The target is the CsbD-like domain-containing protein of Sandaracinus amylolyticus.

Target sequence: MTWDDIAARWRQLKGQVKTEFGKLDDDTFDAIGGDRERLVAALEEKYGYPKEHAVQRVDSWVSRLDLRSRPASATATT

Starting antibody Fv, with heavy and light chains each numbered sequentially: VH: QVQLQESGPGLVKPSETLSLTCTVSGGSIKRPAILWGWIRQPPGKGLEWIGSIFYRGTTYYNPSLKSRVTISVDTSKNQFSLKMNSMTAADTAVYYCARINRFYEELLGGKLFPLLYYWGQGTLVTVSS VL: QSALTQPPSVSGAPGQRVAISCTGSSALIGRGSAVHWYQQLPRTAPKLLIYGDSFRASGVPDRFSGSQSGTSASLVITGLQPEDEADYFCQSADSSTNVIVFGTGTKVTVL

Here is the predicted structure of the unmutated complex.
């Protein structure tokens, strides 16, 4: 899944995001809006993570999404 | 990049008060998951945590130093400070400021684990007449 | 409060493996605790190496690793390099008091 795919499906992913990152409230979820950098920043703020730890947590979560995701595009340009 | 810089006098007379300031750049001091800390190290010896402050004013002190230490924060200047009264020769040390993450990790039992990710360069304070 | 005890020194030849122990009470190292490790090169500030027992900080080579078992934590350096000659400190905190505790420090010498 690309981050364009994630942004397009952000509302659909809410349950999965909140299960993975239980400290994110609804307002924070809405403010992230499927933006990778905003999700990383939210984890730094809510979990006290070093940036590299937040990045690793986000990338790990995205890799697990590929097992359940629907294709957003058939192209490699996203 | 977050950077921290200690400032203050390098020489303090016995019985006087040490006053140090840490200036934070590259990021705001107003961070919910961060404490701002002071650590010291006597020459050739180990590290001793002095205390920490949350940007809204809550402080935590090493019990062995608490009676003579005050830590404060000035969010308008993006700075925090250390005052230590009644200095003696035993207080001669390098003094560091640090940014301390209140690290929460579910894999480690879901608790907060203070970790000192960014340190200042340190400033030597000598107590001598 | 409790102390975190480390050996005063360890040594190894270049390319060897060295291990540094950090032991303390169950209030500092044990169930629901985490140990962090710092490297201090001569006349420099400490630098974070390992956090949360085993996670490497940014830019730290994977020849540095950490682990915890019981009331002990360990920092391991494999493929020892001359630039690894430094002091190493473990650190934990008492979660009930928010007291931060550093280990006694270990000097690593590269022979």
């Amino acid at each position: 899944m690309t981050w364009d795919d994630i942004a397009a499906r952000w509302r659909q992913l809410k349950g999965q995001v909140k299960t993975e990152f239980g400290k994110l409230d609804d307002d924070t979820f809405d403010a992230i809006g499927g933006d990778r950098e905003r999700l990383v920043a939210a984890l730094e703020e809510k979990y006290g993570y070093p940036k590299e730890h937040a990045v690793q947590r986000v990338d790990s979560w995205v890799s697990r999404l590929d097992l359940r995701s629907r294709p957003a595009s058939a192209t490699a340009t996203t | 990049q977050v950077q921290l810089q200690e400032s203050g006098p390098g020489l303090v007379k016995p019985s006087e008060t040490l006053s140090l300031t840490c200036t934070v750049s590259g990021g705001s001091i107003k961070r919910p998951a961060i404490l701002w800390g002071w650590i010291r190290q006597p020459p050739g010896k180990g590290l001793e945590w002095i205390g920490s402050i949350f940007y809204r004013g809550t402080t935590y002190y090493n019990p062995s130093l608490k009676s003579r230490v005050t830590i404060s924060v000035d969010t308008s200047k993006n700075q925090f400070s250390l005052k230590m009264n009644s200095m003696t020769a035993a207080d001669t040390a390098v003094y560091y400021c640090a940014r301390i993450n209140r690290f929460y990790e579910e894999l480690l039992g879901g608790k907060l684990f203070p970790l000192l990710y960014y340190w200042g360069q340190g400033t030597l304070v000598t107590v001598s007449s | 409060q409790s102390a975190l005890t480390q050996p005063p020194s360890v040594s190894g030849a270049p390319g060897q493996r060295v291990a540094i122990s950090c032991t303390g009470s169950s209030a500092l190292i044990g169930r629901g605790s985490a140990v962090h490790w710092y490297q201090q090169l001569p006349r420099t500030a400490p630098k974070l190496l390992i956090y949360g027992d085993s996670f490497r900080a940014s830019g730290v080579p994977d020849r540095f690793s950490g682990s915890q078992s019981g009331t002990s934590a360990s920092l391991v350096i494999t493929g020892l390099q001359p630039e690894d000659e430094a002091d190493y400190f473990c650190q934990s905190a008492d979660s009930s008091t928010n007291v931060i505790v550093f280990g006694t420090g270990t000097k690593v010498t590269v022979l």

Every structure and outcome here is a computed prediction, not a laboratory measurement.

The first step changes heavy alanine 33 to phenylalanine, heavy phenylalanine 103 to tyrosine, heavy tyrosine 117 to phenylalanine and light phenylalanine 55 to methionine. The variant is predicted to perform far worse than the starting design, which remains the running best. Heavy Phe117 lacks the hydroxyl for hydrogen bonding to target Glu52, but no reliable complex emerges, and no one replacement can be blamed.

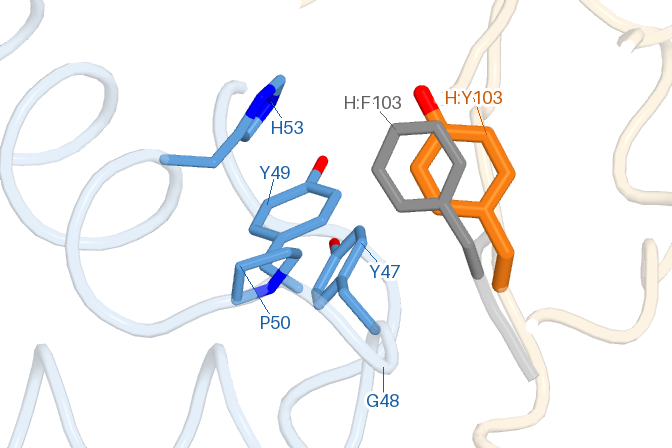
Heavy phenylalanine 103 to tyrosine near target Tyr49, Pro50 and His53, with the old side chain gray, the new one orange and target residues blue. In every panel, a dashed line is a polar contact in that particular model; the text follows the consensus of the predictions, so the two can differ.

Step 2 evaluates heavy alanine 33 to asparagine. This binder is predicted to bind more weakly than the running best. Asparagine keeps alanine's contact with target Glu45 and adds hydrogen bonds to the backbone of target Glu45 and Lys46. However, heavy Tyr117 and light Ser58 stop packing against target Glu52, so the local gain may cost a good fit elsewhere.

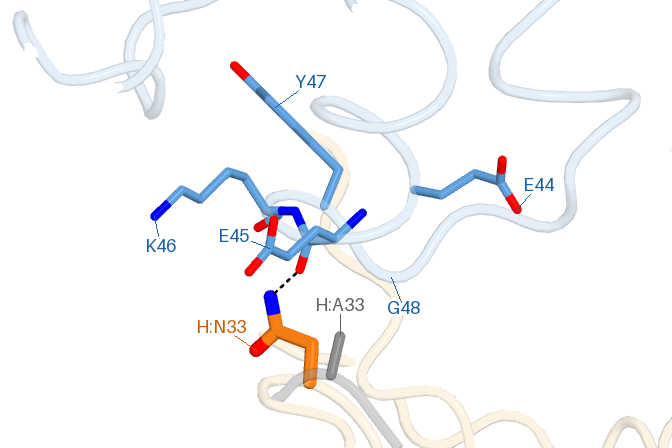
Heavy alanine 33 to asparagine beside target Glu45 and Lys46.

Consider, in step 3, heavy proline 32 to glutamine, heavy phenylalanine 103 to valine, light tyrosine 51 to aspartate and light phenylalanine 55 to tryptophan, which together greatly worsen predicted binding. All three original aromatic residues lie against target His53. Disturbing that cluster is a plausible cause, although the new contacts are uncertain.

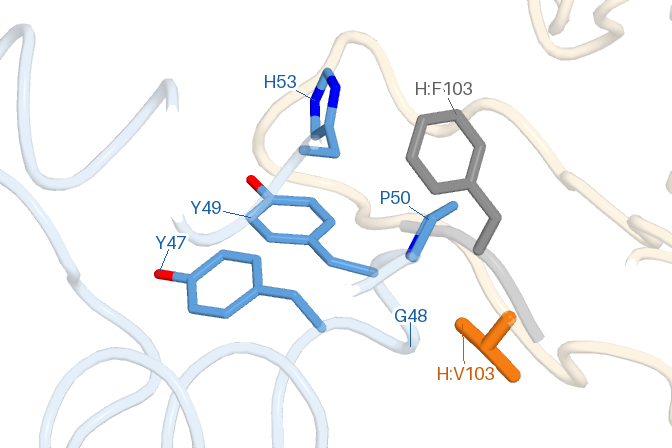
Heavy phenylalanine 103 to valine, overlaid on the earlier pose near target Tyr49, Pro50 and His53.

In step 4, the heavy tyrosine 104 to glutamate variant is predicted to perform worse than the running best. This CDR-H3 tyrosine rests against target Lys23 and Tyr47. Glutamate retains the packing and backbone hydrogen bond with Tyr47 and forms a salt bridge with Lys23, while heavy Asn101 gains a hydrogen bond to the backbone of target Tyr49. These contacts do not explain the decline.

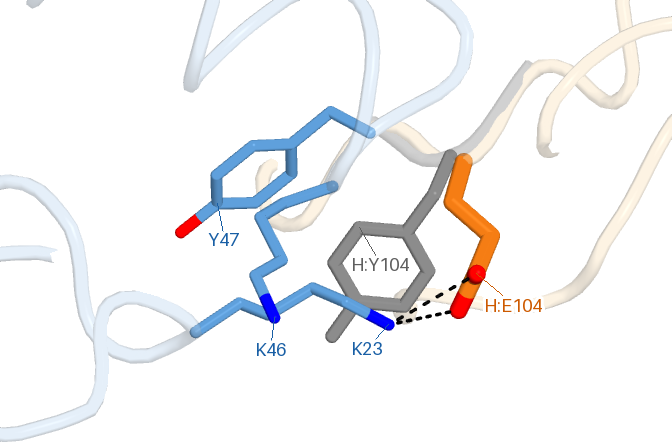
Heavy tyrosine 104 to glutamate beside target Lys23 and Tyr47.

Step 5 evaluates heavy proline 32 to tyrosine, heavy arginine 102 to tyrosine, heavy glutamate 105 to valine and heavy tyrosine 117 to asparagine. Predicted binding is far weaker than for the running best, with no dependable bound structure. Valine cannot reproduce glutamate's hydrogen bonds to target Tyr49 and His53, one of several possible causes.

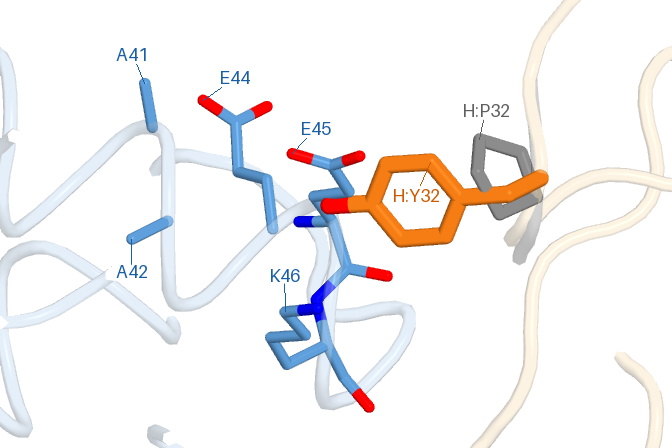
Heavy proline 32 to tyrosine, overlaid on the earlier pose near target Glu45 and Lys46.

For step 6, consider heavy arginine 102 to histidine, which sharply worsens predicted binding. The arginine only grazes target Tyr47 and Gly48, yet the variant cannot be placed confidently. Arginine may help shape CDR-H3, whose neighboring residues make much of the interface.

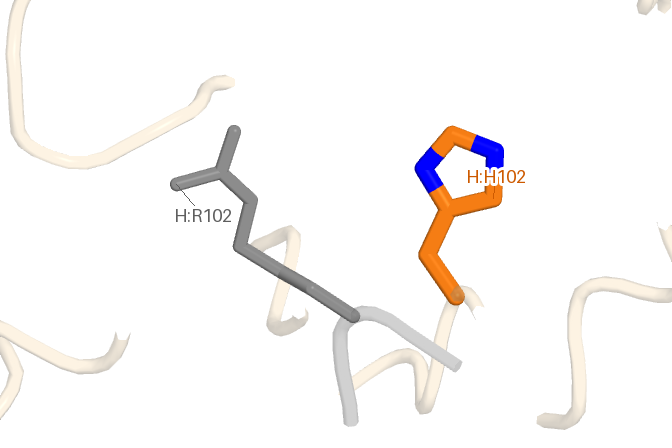
Heavy arginine 102 to histidine, with no target residue close enough to draw.

The step 7 variant combines heavy phenylalanine 54 to tyrosine, heavy arginine 102 to tyrosine, heavy leucine 116 to alanine and light arginine 31 to alanine. It is predicted to perform far worse than the running best, and its binding geometry is unresolved. Apart from the faint touch of heavy Arg102, none of the original residues steadily contacts the target, suggesting an indirect effect.

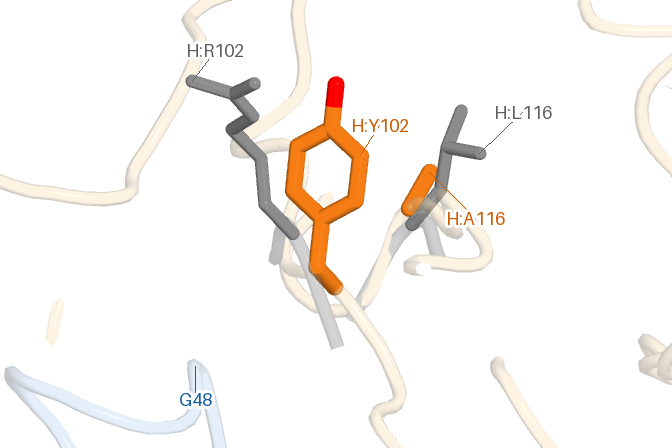
Heavy arginine 102 to tyrosine and heavy leucine 116 to alanine, overlaid on the earlier pose near target Gly48.

Step 8 evaluates heavy arginine 102 to tyrosine alone. This binder is expected to bind far more weakly than the running best, again without a reliable complex. The replacement could therefore account for steps 5 and 7, though that does not clear their other changes. Neither ring tried here substitutes for the long, positively charged arginine.

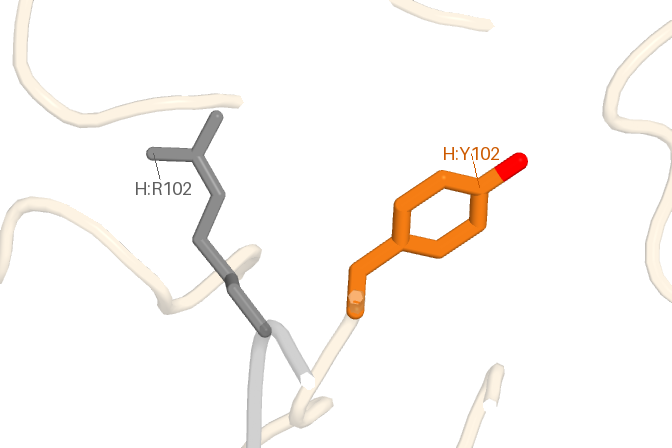
Heavy arginine 102 to tyrosine, with no target residue within drawing range.

Consider, in step 9, heavy phenylalanine 103 to isoleucine, heavy glutamate 105 to serine, heavy tyrosine 117 to valine and light phenylalanine 55 to leucine, which greatly worsen modelled binding. The original residues cover the target from Tyr49 to His53. Smaller side chains probably cover this stretch poorly, but there is no trustworthy structure to confirm it.

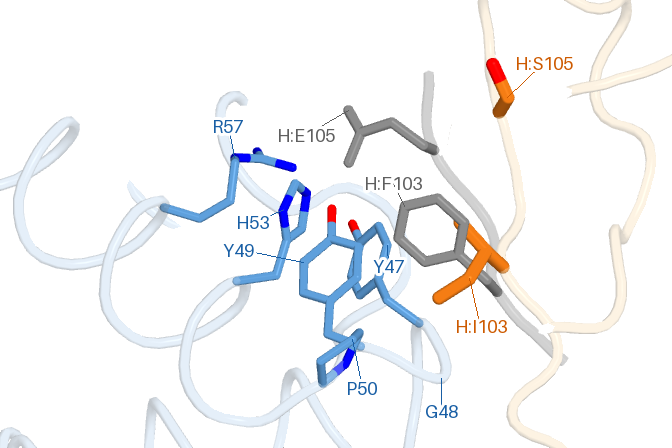
Heavy phenylalanine 103 to isoleucine and heavy glutamate 105 to serine, overlaid on the earlier pose near target Tyr49, His53 and Arg57.

In step 10, the heavy proline 32 to glutamate variant is predicted to perform better than the running best, and takes its place. Both residues in this CDR-H1 position pack against target Glu45, but glutamate adds a hydrogen bond through its backbone. Proline has no amide hydrogen and restricts the backbone, so the gain may owe more to removing proline than to adding charge.

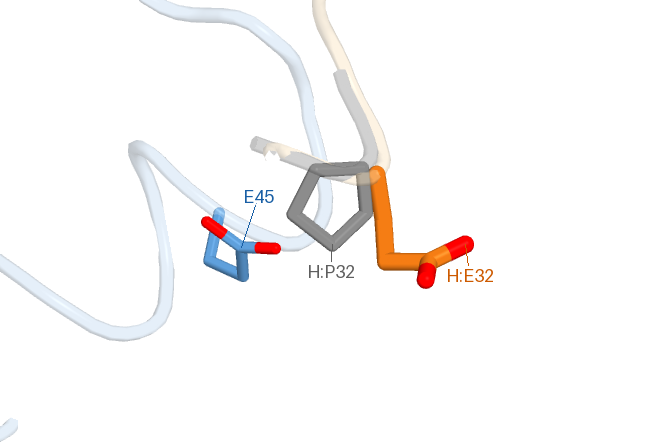
Heavy proline 32 to glutamate beside target Glu45.

With heavy Glu32 carried forward, step 11 evaluates heavy arginine 31 to threonine, heavy phenylalanine 103 to aspartate, heavy leucine 115 to methionine and light serine 58 to proline. Predicted binding is far weaker than for the running best. Threonine cannot keep arginine's salt bridge to target Glu45, and aspartate offers no ring to target Tyr49, Pro50 and His53. Either could matter, but the new arrangement is uncertain.

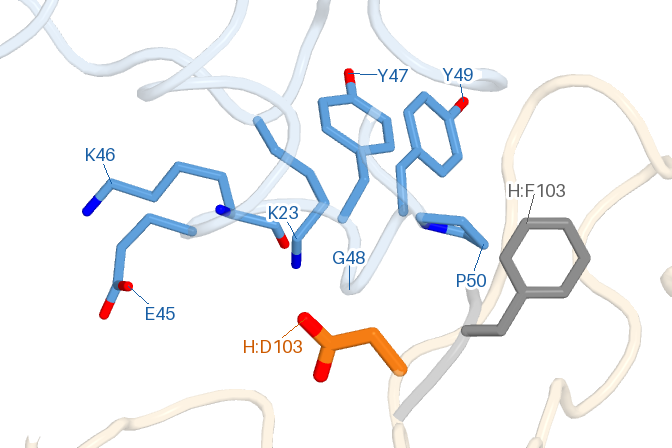
Heavy phenylalanine 103 to aspartate, overlaid on the earlier pose near target Tyr47, Tyr49 and Pro50.

For step 12, consider heavy tyrosine 55 to alanine, which severely worsens predicted binding. Neither residue at this CDR-H2 position steadily touches the target, and heavy Glu32 even gains a salt bridge to target Lys46. The contacts leave the loss unexplained, although the ring may support the antibody's own loops.

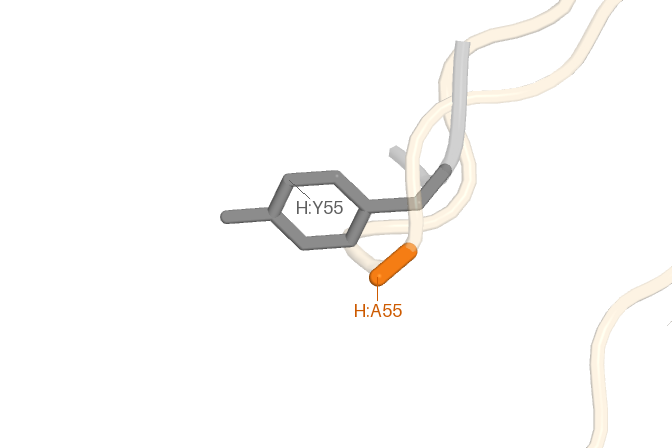
Heavy tyrosine 55 to alanine, with no target residue near enough to show.

The step 13 variant carries heavy arginine 56 to glutamate, heavy arginine 102 to asparagine, heavy tyrosine 104 to glutamate and heavy tyrosine 117 to leucine. It is predicted to perform worse than the running best. Salt bridges form from heavy Glu104 to target Lys23 and from heavy Glu32 to target Lys46. Heavy Leu117 still meets target Pro50 but loses tyrosine's packing and hydrogen bond with target Glu52. That loss, or the removal of heavy Arg102, may outweigh the new charge pairs.

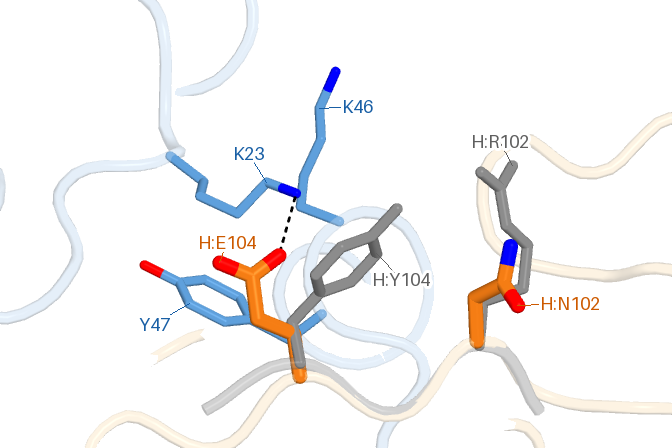
Heavy tyrosine 104 to glutamate and heavy arginine 102 to asparagine near target Lys23, Lys46 and Tyr47.

Step 14 evaluates heavy arginine 31 to asparagine, heavy tyrosine 104 to arginine, heavy tyrosine 117 to leucine and light serine 58 to asparagine. This binder is predicted to bind far more weakly than the running best. Heavy Asn31 cannot form the salt bridge to target Glu45, heavy Leu117 misses target Glu52, and heavy Arg104 makes no stable contact, perhaps repelled by target Lys23. The antibody shifts, gaining contacts with target Tyr47 and Gly48 while heavy Phe103 leaves target Tyr49 and Pro50.

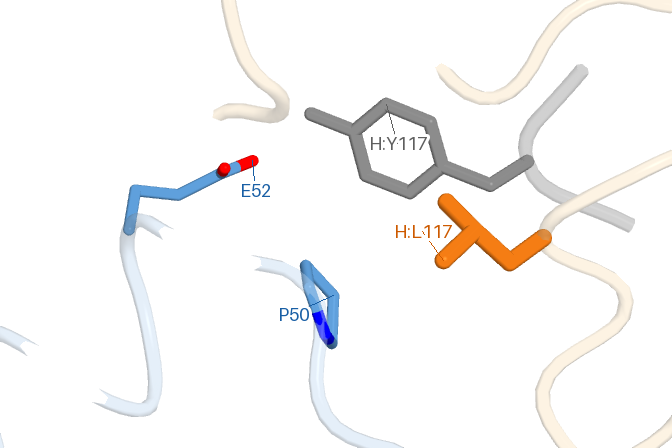
Heavy tyrosine 117 to leucine beside target Pro50 and Glu52.

Consider, in step 15, heavy tyrosine 104 to glutamate, heavy leucine 107 to glutamate, heavy leucine 115 to phenylalanine and light valine 99 to alanine, which together improve predicted binding and join the running best. Heavy Glu104 pairs with target Lys23 and keeps the backbone hydrogen bond to target Tyr47. Heavy Phe115 meets target Pro50 as leucine does, perhaps more favorably, since aromatic faces suit proline rings. The other two positions make no steady target contact. The credit belongs to the combination, particularly as heavy Glu104 alone is unfavorable in step 4.

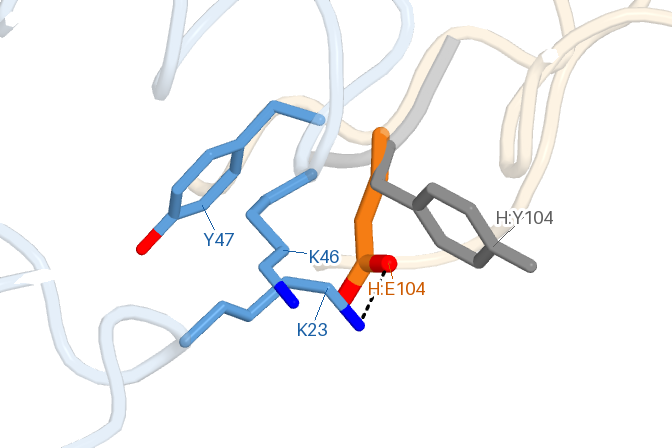
Heavy tyrosine 104 to glutamate with target Lys23, Lys46 and Tyr47.

In step 16, the light serine 96 to lysine variant is predicted to perform about on par with the running best and is not kept. Neither side chain at this CDR-L3 position steadily engages the target, consistent with the neutral result.

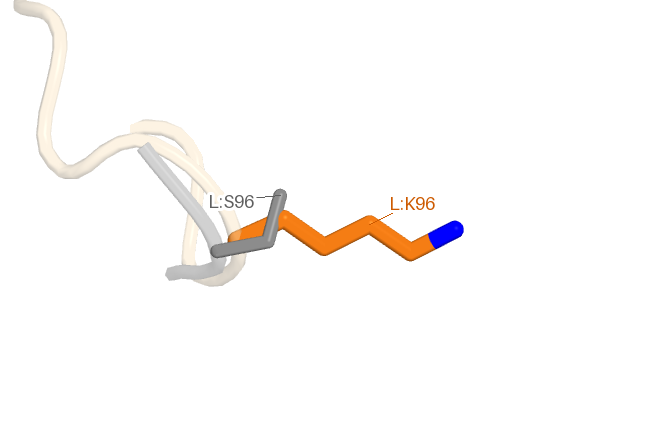
Light serine 96 to lysine, with no target residue close enough to draw.

Step 17 evaluates heavy arginine 102 to isoleucine, heavy phenylalanine 103 to leucine, heavy phenylalanine 115 to tyrosine and light phenylalanine 55 to serine. Predicted binding is far weaker than for the running best, and no convincing complex results. Losing heavy Arg102 and two rings that meet target His53 probably contributes, but the effects cannot be separated.

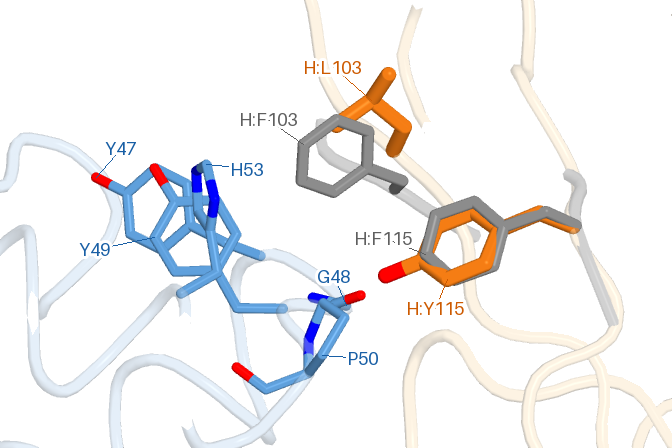
Heavy phenylalanine 103 to leucine and heavy phenylalanine 115 to tyrosine, overlaid on the earlier pose near target Tyr49, Pro50 and His53.

The best design overall comes from step 15 and carries heavy Glu32, Glu104, Glu107 and Phe115, plus light Ala99. It is predicted to bind better than the starting design, with a confidently modelled interface.

Final sequence: VH: QVQLQESGPGLVKPSETLSLTCTVSGGSIKREAILWGWIRQPPGKGLEWIGSIFYRGTTYYNPSLKSRVTISVDTSKNQFSLKMNSMTAADTAVYYCARINRFEEEELGGKLFPFLYYWGQGTLVTVSS VL: QSALTQPPSVSGAPGQRVAISCTGSSALIGRGSAVHWYQQLPRTAPKLLIYGDSFRASGVPDRFSGSQSGTSASLVITGLQPEDEADYFCQSADSSTNAIVFGTGTKVTVL

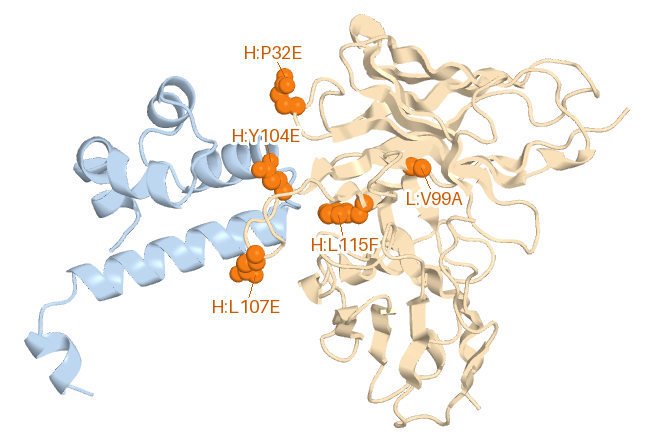
The whole final complex, with the target pale blue, the binder pale orange and side chains that differ from the start as orange spheres.

Against this target, the predictions favor aromatic packing along the stretch from Tyr49 to His53. Heavy Phe103, Phe115 and Tyr117 and light Tyr51 surround target Pro50, while heavy Phe103 and light Tyr51 and Phe55 meet target His53. Polar contacts complete the patch: heavy Tyr117 and the backbone of light Ser58 hydrogen-bond to target Glu52, heavy Asn101 reaches the backbone of target Gly48, and heavy Glu105 engages target Tyr49, His53 and Arg57. These preferences rest on modelled contacts and combined replacements, so their individual weights are unknown.

Beside that patch, the predictions favor a positive heavy Arg31 opposite target Glu45, and glutamate over proline at heavy position 32. An acidic heavy residue 104 opposite target Lys23 is favored only in the combination that includes heavy Phe115. They also favor keeping heavy Arg102 and Tyr55, despite little or no target contact. They disfavor shrinking the aromatic cluster, and adding hydrogen bonds or salt bridges at the expense of the contacts with target Glu52.